# Side-chain substitutions in an antibody against a mycobacterial synthase

This site asks a binder to cover nonpolar patches on helices while also satisfying the carboxylates and exposed backbone beside them, groups that are costly to take out of water without a partner. The target is phthioceranic/hydroxyphthioceranic acid synthase from Mycobacterium, possibly a single domain of it, and the binder is an antibody Fv. All structures and binding outcomes here are computed, not measured.

Target sequence: MQRSERSQLRAELAELPLDEWPTRLRRLISEQVSLILRRTIDPDRPLTDYGLDSLGNLELRTRIETETGIRISSTDITTVRGLADHLCKKLAPAEDAPATM

Starting Fv: VH: QVQLQESGPGLVKPSETLSLTCTVSGFSISGSKLDWIRQPPGKGLEWIGVIRRRGSTAYNSALRSRVSITKDTSKNQFSLKLSSVTAADTAVYYCASKGDKKSSPYNPLGYWGQGTLVTVSS VL: DVVMTQSPLSLPVTLGQPASISCKSSQSLVNNIGITLLYWFLQRPGQSPRRLIYLASKRSSGVPDRFSGSGSGTDFTLKISRVEAEDVGVYYCLQTIQTSLTFGGGTKVEIK

Numbering runs sequentially along each chain. The prefixes H: and L: mark the antibody's heavy and light chains, and unprefixed residues belong to the target. Each candidate is made from the template, the best design so far, and compared with it.

## CDR-H2 and the acidic tail

Candidate 1, with serine in place of H:Arg54 and aspartate in place of L:Asn32, ranks lower than the starting design. The arginine rests against Ala99 in the target's tail, while the asparagine only grazes Ile70 and Lys90. The candidate cannot be placed reliably on the target, so the cause remains open.

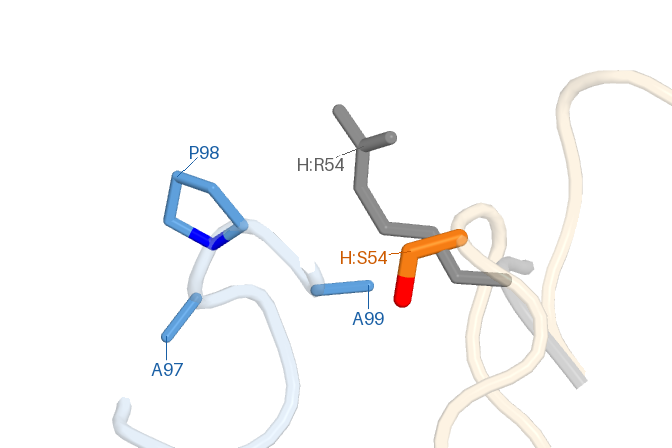
Serine in place of H:Arg54 near Ala97, Pro98 and Ala99, with the old side chain gray, the new one orange and target residues blue. Dashes in these pictures mark polar contacts in a single prediction; a bond that most other predictions lack is treated as absent in the text.

Candidate 2 has isoleucine in place of H:Arg54 and glutamine in place of L:Ile33, and its predicted affinity is far lower. The original residues contact Ala99 and Leu91, respectively. A polar amide plausibly suits Leu91 less well than isoleucine does, but no dependable structure confirms this.

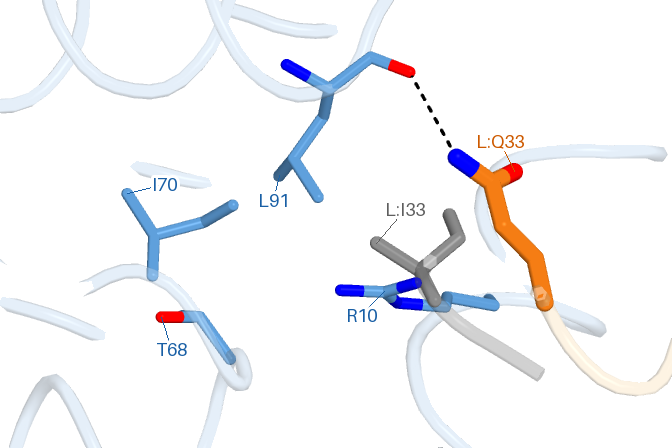
Glutamine in place of L:Ile33, with Arg10, Thr68, Ile70 and Leu91.

Candidate 3 combines glycine in place of H:Arg52, serine in place of H:Arg54 and alanine in place of H:Lys98, for a predicted gain that makes it the template. Glycine gives up most of the packing against Glu95, while serine trades the Ala99 contact for hydrogen bonds to the backbone of Glu95 and Ala97. H:Lys33 gains a salt bridge with Asp96, and H:Val50 meets Glu95. Removing bulk may let the tail settle differently, though no substitution is isolated. Neither residue at H:98 makes a steady target contact.

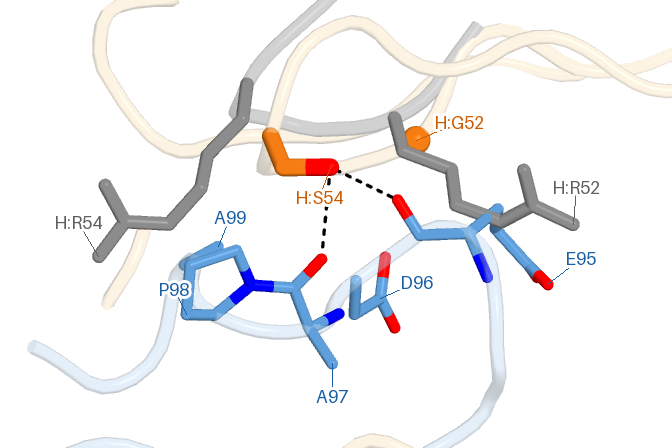
Serine in place of H:Arg54 and glycine in place of H:Arg52 beside Glu95 through Ala99, with the old binder overlaid on the new pose.

## CDR-H3, CDR-L1 and the helical face

With phenylalanine in place of H:Tyr106, aspartate in place of L:Asn32 and isoleucine in place of L:Thr36, candidate 4 ranks higher and becomes the template. Phenylalanine keeps the ring's contacts with Leu13, Ala14 and Trp21, a nonpolar patch where a hydroxyl may be unhelpful. Aspartate retains a backbone hydrogen bond to Arg6 but loses contact with Gly69 and Ile70, and L:36 has no steady partner before or after. These contacts alone do not explain the gain.

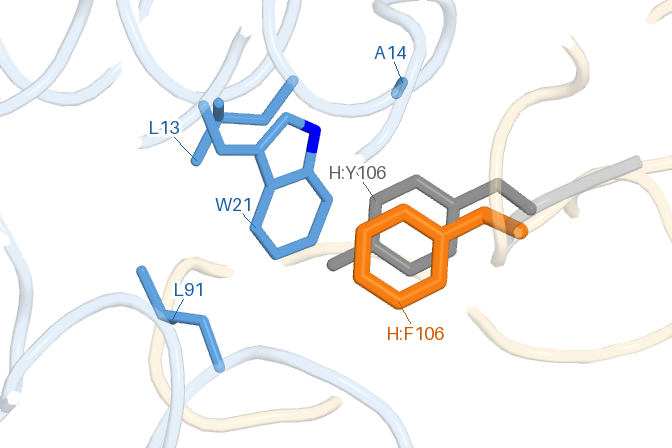
Phenylalanine in place of H:Tyr106, with Leu13, Ala14, Trp21 and Leu91.

Candidate 5 carries threonine in place of H:Arg53, isoleucine in place of H:Phe106 and leucine in place of L:Asp32, and the modelled interaction gets much weaker. Threonine hydrogen-bonds to Asp96 but cannot preserve the salt bridge, and isoleucine no longer reaches Leu13. Leucine exchanges the Arg6 bond for contact with Ile70 and Lys90. New hydrogen bonds from CDR-H3 to the target backbone apparently do not compensate.

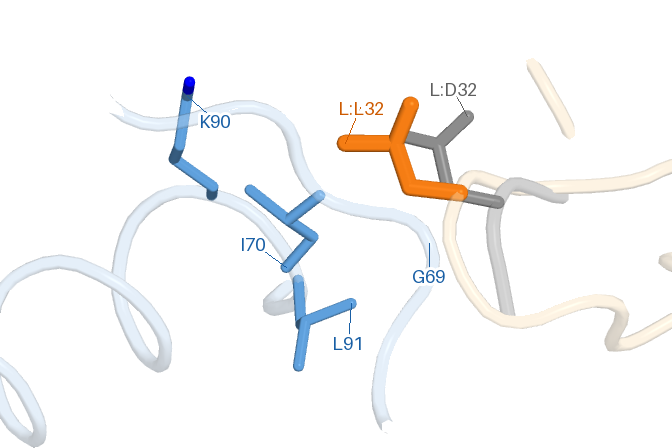
Leucine in place of L:Asp32, with Gly69, Ile70, Lys90 and Leu91.

Lysine in place of H:Val50, methionine in place of H:Ser103 and lysine in place of L:Ile33 give candidate 6 a large predicted loss. In the template, the valine touches Glu95, the serine skims Pro17 and Leu18, and the isoleucine nestles among Leu9, Arg10, Thr68 and Leu91. Burying a positive charge beside Arg10 could be costly, although the new binding geometry is uncertain.

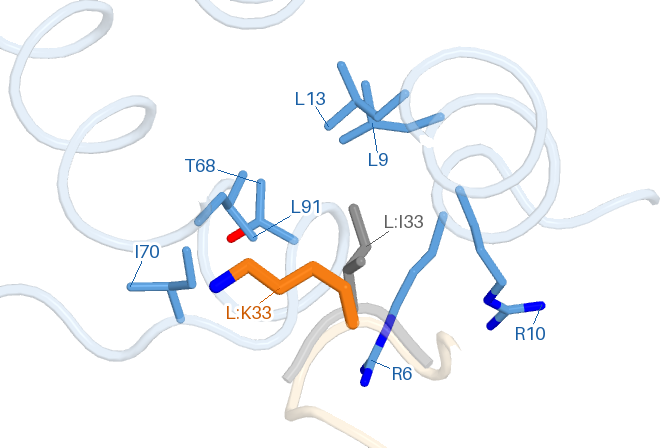
Lysine in place of L:Ile33 among Leu9, Arg10, Thr68 and Leu91, with the candidate overlaid on the earlier pose.

Candidate 7, with lysine in place of H:Ala98, asparagine in place of H:Lys102 and serine in place of L:Thr99, ranks far lower. Of the replaced residues, only H:Lys102 is firmly engaged, lying against Pro17 and pairing with Asp19. No reliable complex emerges, but neutral asparagine cannot form that salt bridge, which may contribute.

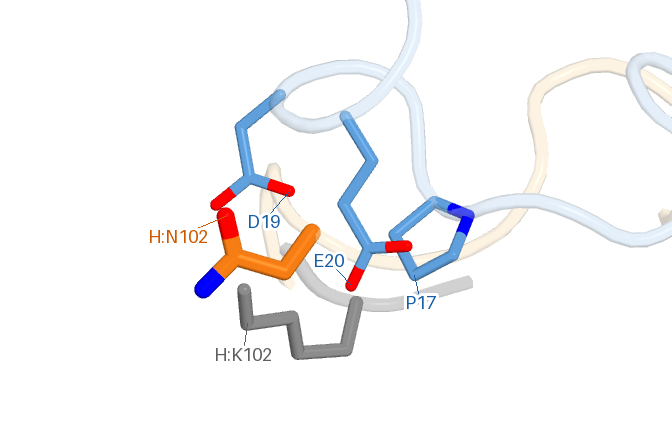
Asparagine in place of H:Lys102, with Pro17, Asp19 and Glu20.

## The rim of the interface

Candidate 8 has arginine in place of H:Ser54, asparagine in place of L:Asp32 and serine in place of L:Thr99, and predicted affinity is essentially unchanged. Arginine leans on Pro98 instead of bonding to the tail's backbone, asparagine recovers Gly69 and Ile70, and L:99 remains marginal. The template stays. Unless opposing effects cancel, these reversions suggest that H:Ser54 and L:Asp32 contribute little to the earlier gains.

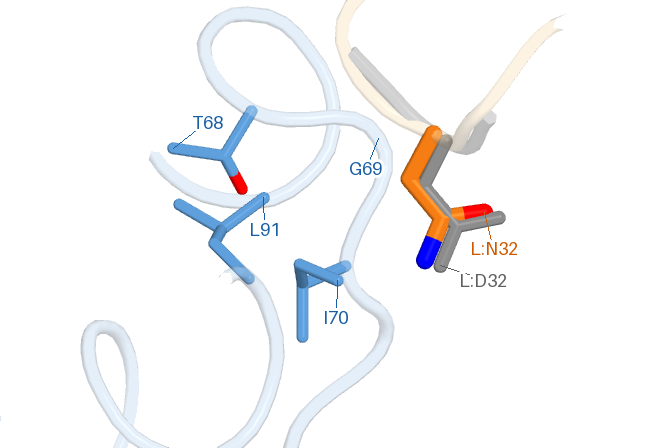
Asparagine in place of L:Asp32, with Thr68, Gly69, Ile70 and Leu91.

In candidate 9, asparagine in place of H:Gly31 together with alanine in place of H:Lys101 is computed to be unfavorable. Position H:31 has no steady target contact in either form, and H:101 stays at the fringe near Pro17. Elsewhere, H:Ser54 loses its bonds to the tail and H:Lys102 leaves Pro17, so the effect may be indirect.

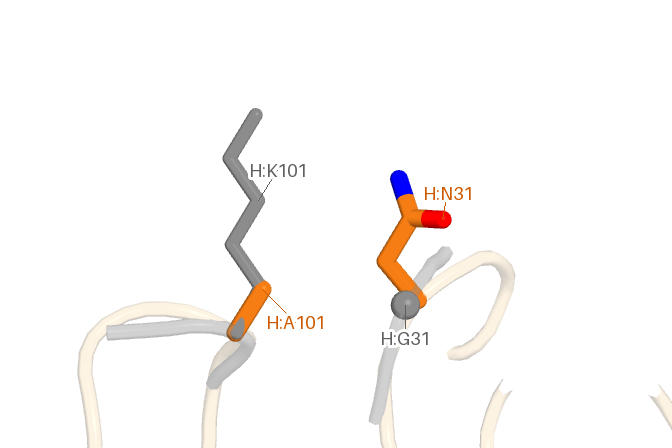
Alanine in place of H:Lys101 and asparagine in place of H:Gly31, with no target residue near enough to draw.

Candidate 10 introduces threonine in place of H:Ser54, asparagine in place of H:Ser104 and phenylalanine in place of L:Leu55, and ranks much lower. Both serines hydrogen-bond to target backbone, H:Ser54 in the tail and H:Ser104 at Ala14, which L:Leu55 also touches. Larger side chains might crowd Ala14, but there is no trustworthy structure to check.

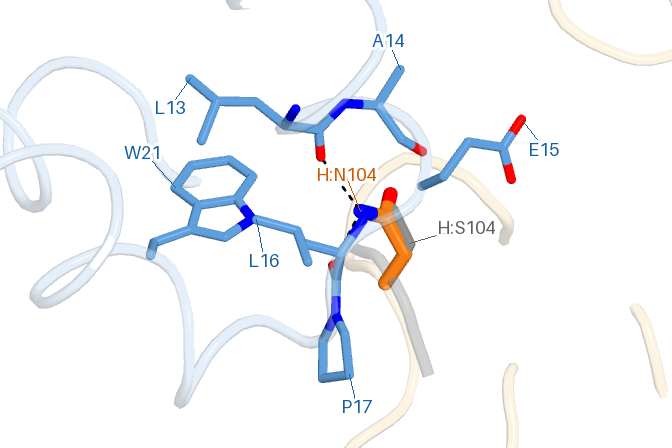
Asparagine in place of H:Ser104, with Leu13 through Pro17 and Trp21.

For candidate 11, with threonine in place of H:Gly52, aspartate in place of H:Ser103 and tryptophan in place of L:Gly34, predicted affinity is far lower. The replaced residues only brush the target, near Glu95, Pro17 and Arg10, respectively. The new arrangement is unresolved; added bulk at the glycines and added negative charge near an acidic surface are both possible causes.

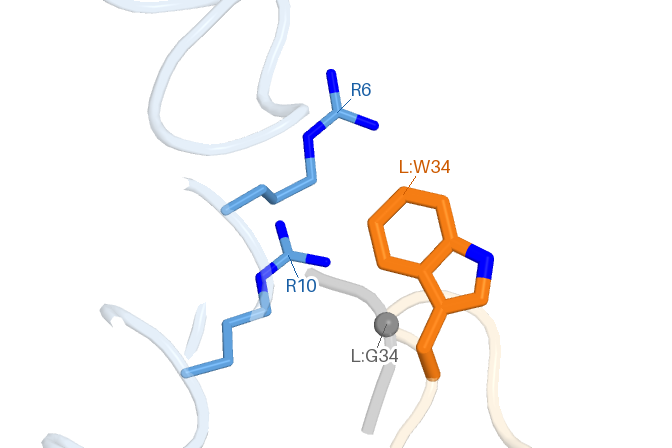
Tryptophan in place of L:Gly34, with Arg6 and Arg10.

Candidate 12 brings asparagine in place of H:Ser54, glycine in place of H:Ser104 and asparagine in place of L:Gly34, with a large predicted loss. Glycine lacks the hydroxyl that bonds to Ala14, while the asparagines enlarge positions beside the tail and Arg10. Without a credible model of the complex, their effects cannot be traced.

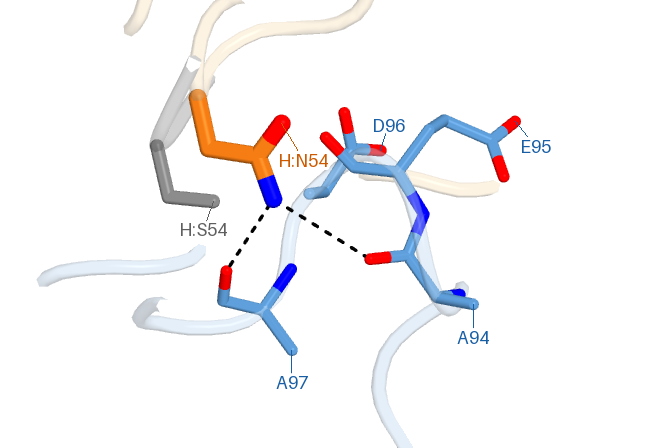
Asparagine in place of H:Ser54, with Ala94 through Ala97.

## The Leu18 region and the Leu91 patch

With leucine in place of H:Ser56, asparagine in place of H:Ser104 and tryptophan in place of L:Ile33, the modelled interaction of candidate 13 gets much weaker. Leucine loses a faint contact with Glu95, whereas asparagine extends backbone bonding from Ala14 to Leu13 and Leu16. Tryptophan reaches Leu13 and Trp21 but abandons Leu9, Thr68 and the backbone bond to Arg10. The salt bridge from H:Lys33 to Glu95 also disappears, suggesting a shifted fit that the new contacts do not repay.

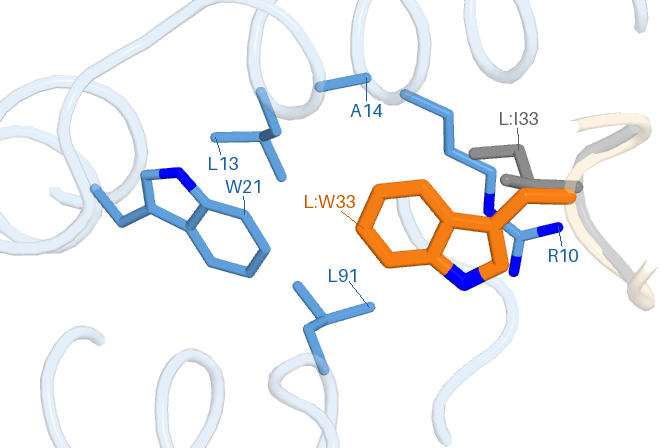
Tryptophan in place of L:Ile33 near Arg10, Leu13, Trp21 and Leu91, with the old binder overlaid on the new pose.

Candidate 14, with lysine in place of H:Arg53, valine in place of H:Lys101 and glutamine in place of L:Ile35, ranks far lower. In the template, H:Arg53 pairs with Asp96, H:Lys101 grazes Pro17, and L:Ile35 covers Arg10 and Ala14. Losing the guanidinium geometry or the nonpolar cover could matter, but the candidate's placement is too uncertain to tell.

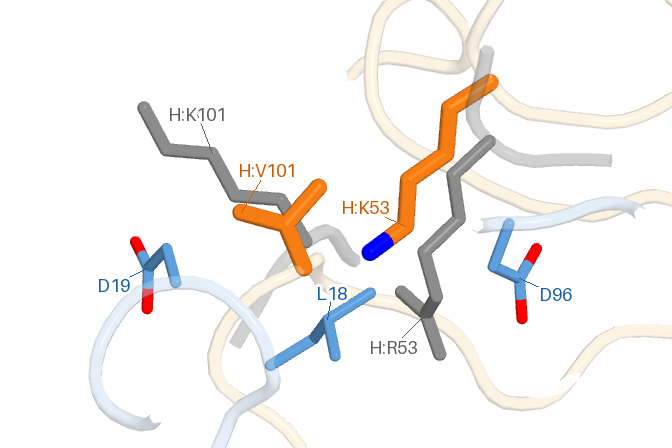
Lysine in place of H:Arg53 and valine in place of H:Lys101 near Leu18, Asp19 and Asp96, overlaid on the earlier pose.

Candidate 15 has alanine in place of H:Lys101 and glycine in place of H:Pro108; its predicted affinity is higher, and it becomes the template. Where lysine only skims Pro17, alanine forms backbone-to-backbone hydrogen bonds with Leu18 and Asp19. H:Ser103 bonds likewise to Leu18, and H:Arg53 now touches that residue, although H:Lys33 and H:Ser54 lose polar links to Glu95. Position H:108 makes no steady contact either way. Since the same alanine accompanies a loss in candidate 9, the glycine may be what frees CDR-H3 to align with the target backbone.

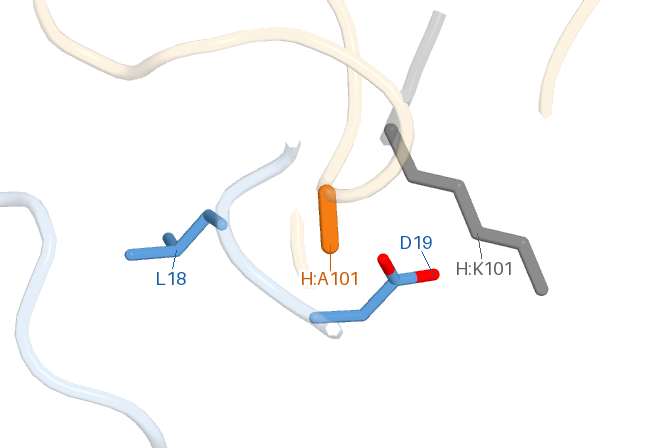
Alanine in place of H:Lys101, with Leu18 and Asp19.

Candidate 16, combining leucine in place of H:Ser54, arginine in place of H:Ser103 and glycine in place of H:Ser104, is computed to be strongly unfavorable. The H:54 contact moves from Ala99 to Pro98. Arginine loses the backbone bond to Leu18, glycine loses the bond to Ala14, and H:Ala101 also releases Leu18. This loosening of CDR-H3 is a likely cause.

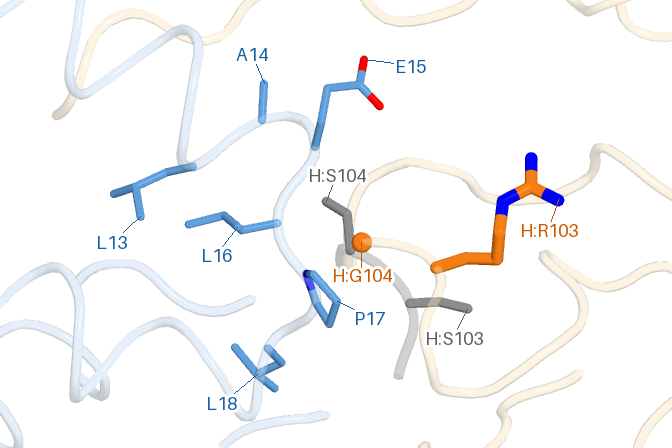
Glycine in place of H:Ser104 and arginine in place of H:Ser103, with Leu13 through Leu18.

Histidine in place of H:Ser54 and alanine in place of L:Ile33 leave candidate 17 with much lower predicted affinity. Histidine meets Pro98 rather than Ala99. Isoleucine lies against Arg6, Leu9, Arg10 and Leu91, whereas alanine scarcely reaches Arg10 and Leu91, probably leaving this patch underfilled. H:Phe106 also loses Leu13.

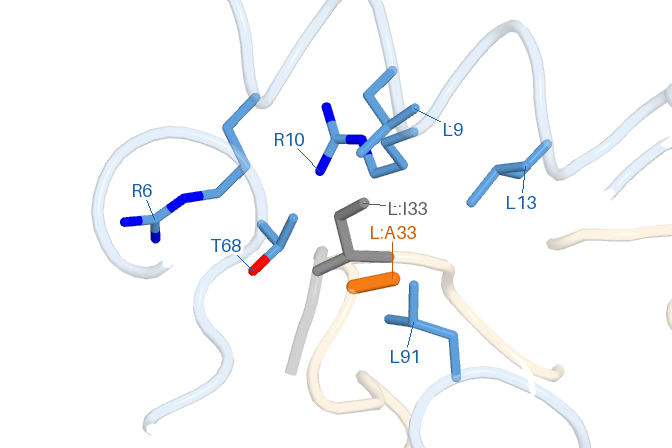
Alanine in place of L:Ile33, with Arg6, Leu9, Arg10 and Leu91.

Candidate 18 carries leucine in place of H:Ser54, tryptophan in place of H:Phe106 and lysine in place of L:Gly34, and ranks far lower. The template's serine touches Ala99, its phenylalanine fits against Leu13, Ala14, Trp21 and Pro93, and its glycine borders Arg10. An oversized ring or repulsion from Arg10 could be responsible, though no dependable structure is available.

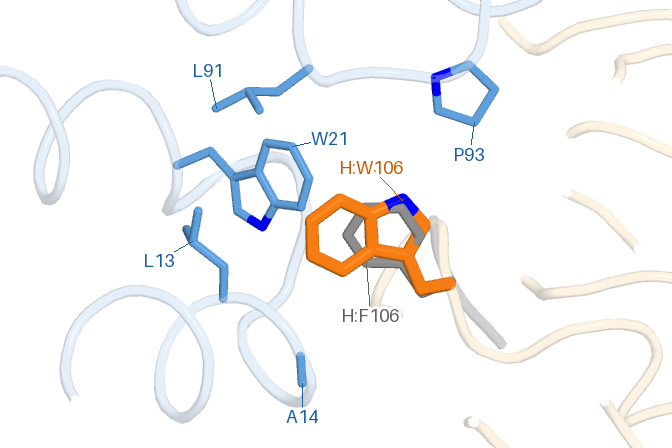
Tryptophan in place of H:Phe106, with Leu13, Ala14, Trp21, Leu91 and Pro93.

## The interface as a whole

Candidate 15 is the best design overall and ranks far higher than the start, with moderate confidence in its predicted interface. It carries forward H:Gly52, H:Ser54, H:Ala98, H:Ala101, H:Phe106, H:Gly108, L:Asp32 and L:Ile36.

Final Fv: VH: QVQLQESGPGLVKPSETLSLTCTVSGFSISGSKLDWIRQPPGKGLEWIGVIGRSGSTAYNSALRSRVSITKDTSKNQFSLKLSSVTAADTAVYYCASAGDAKSSPFNGLGYWGQGTLVTVSS VL: DVVMTQSPLSLPVTLGQPASISCKSSQSLVNDIGIILLYWFLQRPGQSPRRLIYLASKRSSGVPDRFSGSGSGTDFTLKISRVEAEDVGVYYCLQTIQTSLTFGGGTKVEIK

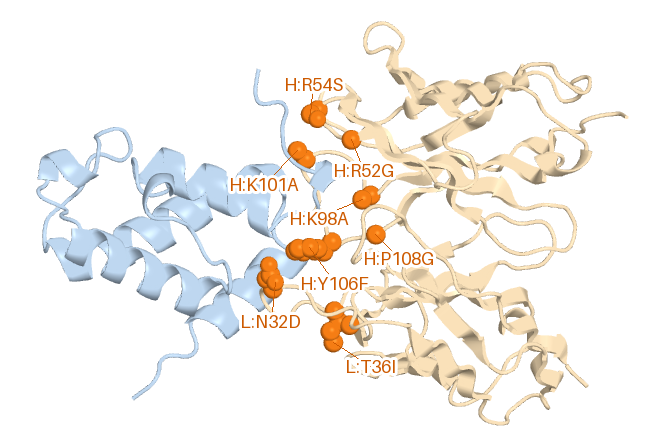
The final complex, with the target pale blue, the binder pale orange and side chains that differ from the start as orange spheres.

The predictions favor nonpolar side chains of matched size on the helices: phenylalanine at H:106 against Leu13 and Trp21, and isoleucine at L:33 and L:35 around Arg10. They favor positive partners for the carboxylates, with H:Lys33 and H:Arg53 at Asp96, H:Lys102 at Asp19 and L:Lys58 at Glu15. Exposed backbone at Ala14, Leu18 and Asp19 appears best served by the small residues H:Ala101, H:Ser103 and H:Ser104, while glycines at H:52 and H:108 may supply room and flexibility.

The predictions disfavor combinations that make L:33 polar, charged, tiny or bulky, replace H:Arg53, H:Lys102 or H:Ser104, enlarge L:Gly34, or put isoleucine or tryptophan at H:106. Because every candidate changes several positions, these preferences remain inferences. Together they point to a binder that fits the nonpolar patches closely, pairs the acidic side chains and lets CDR-H3 lie along the target's backbone.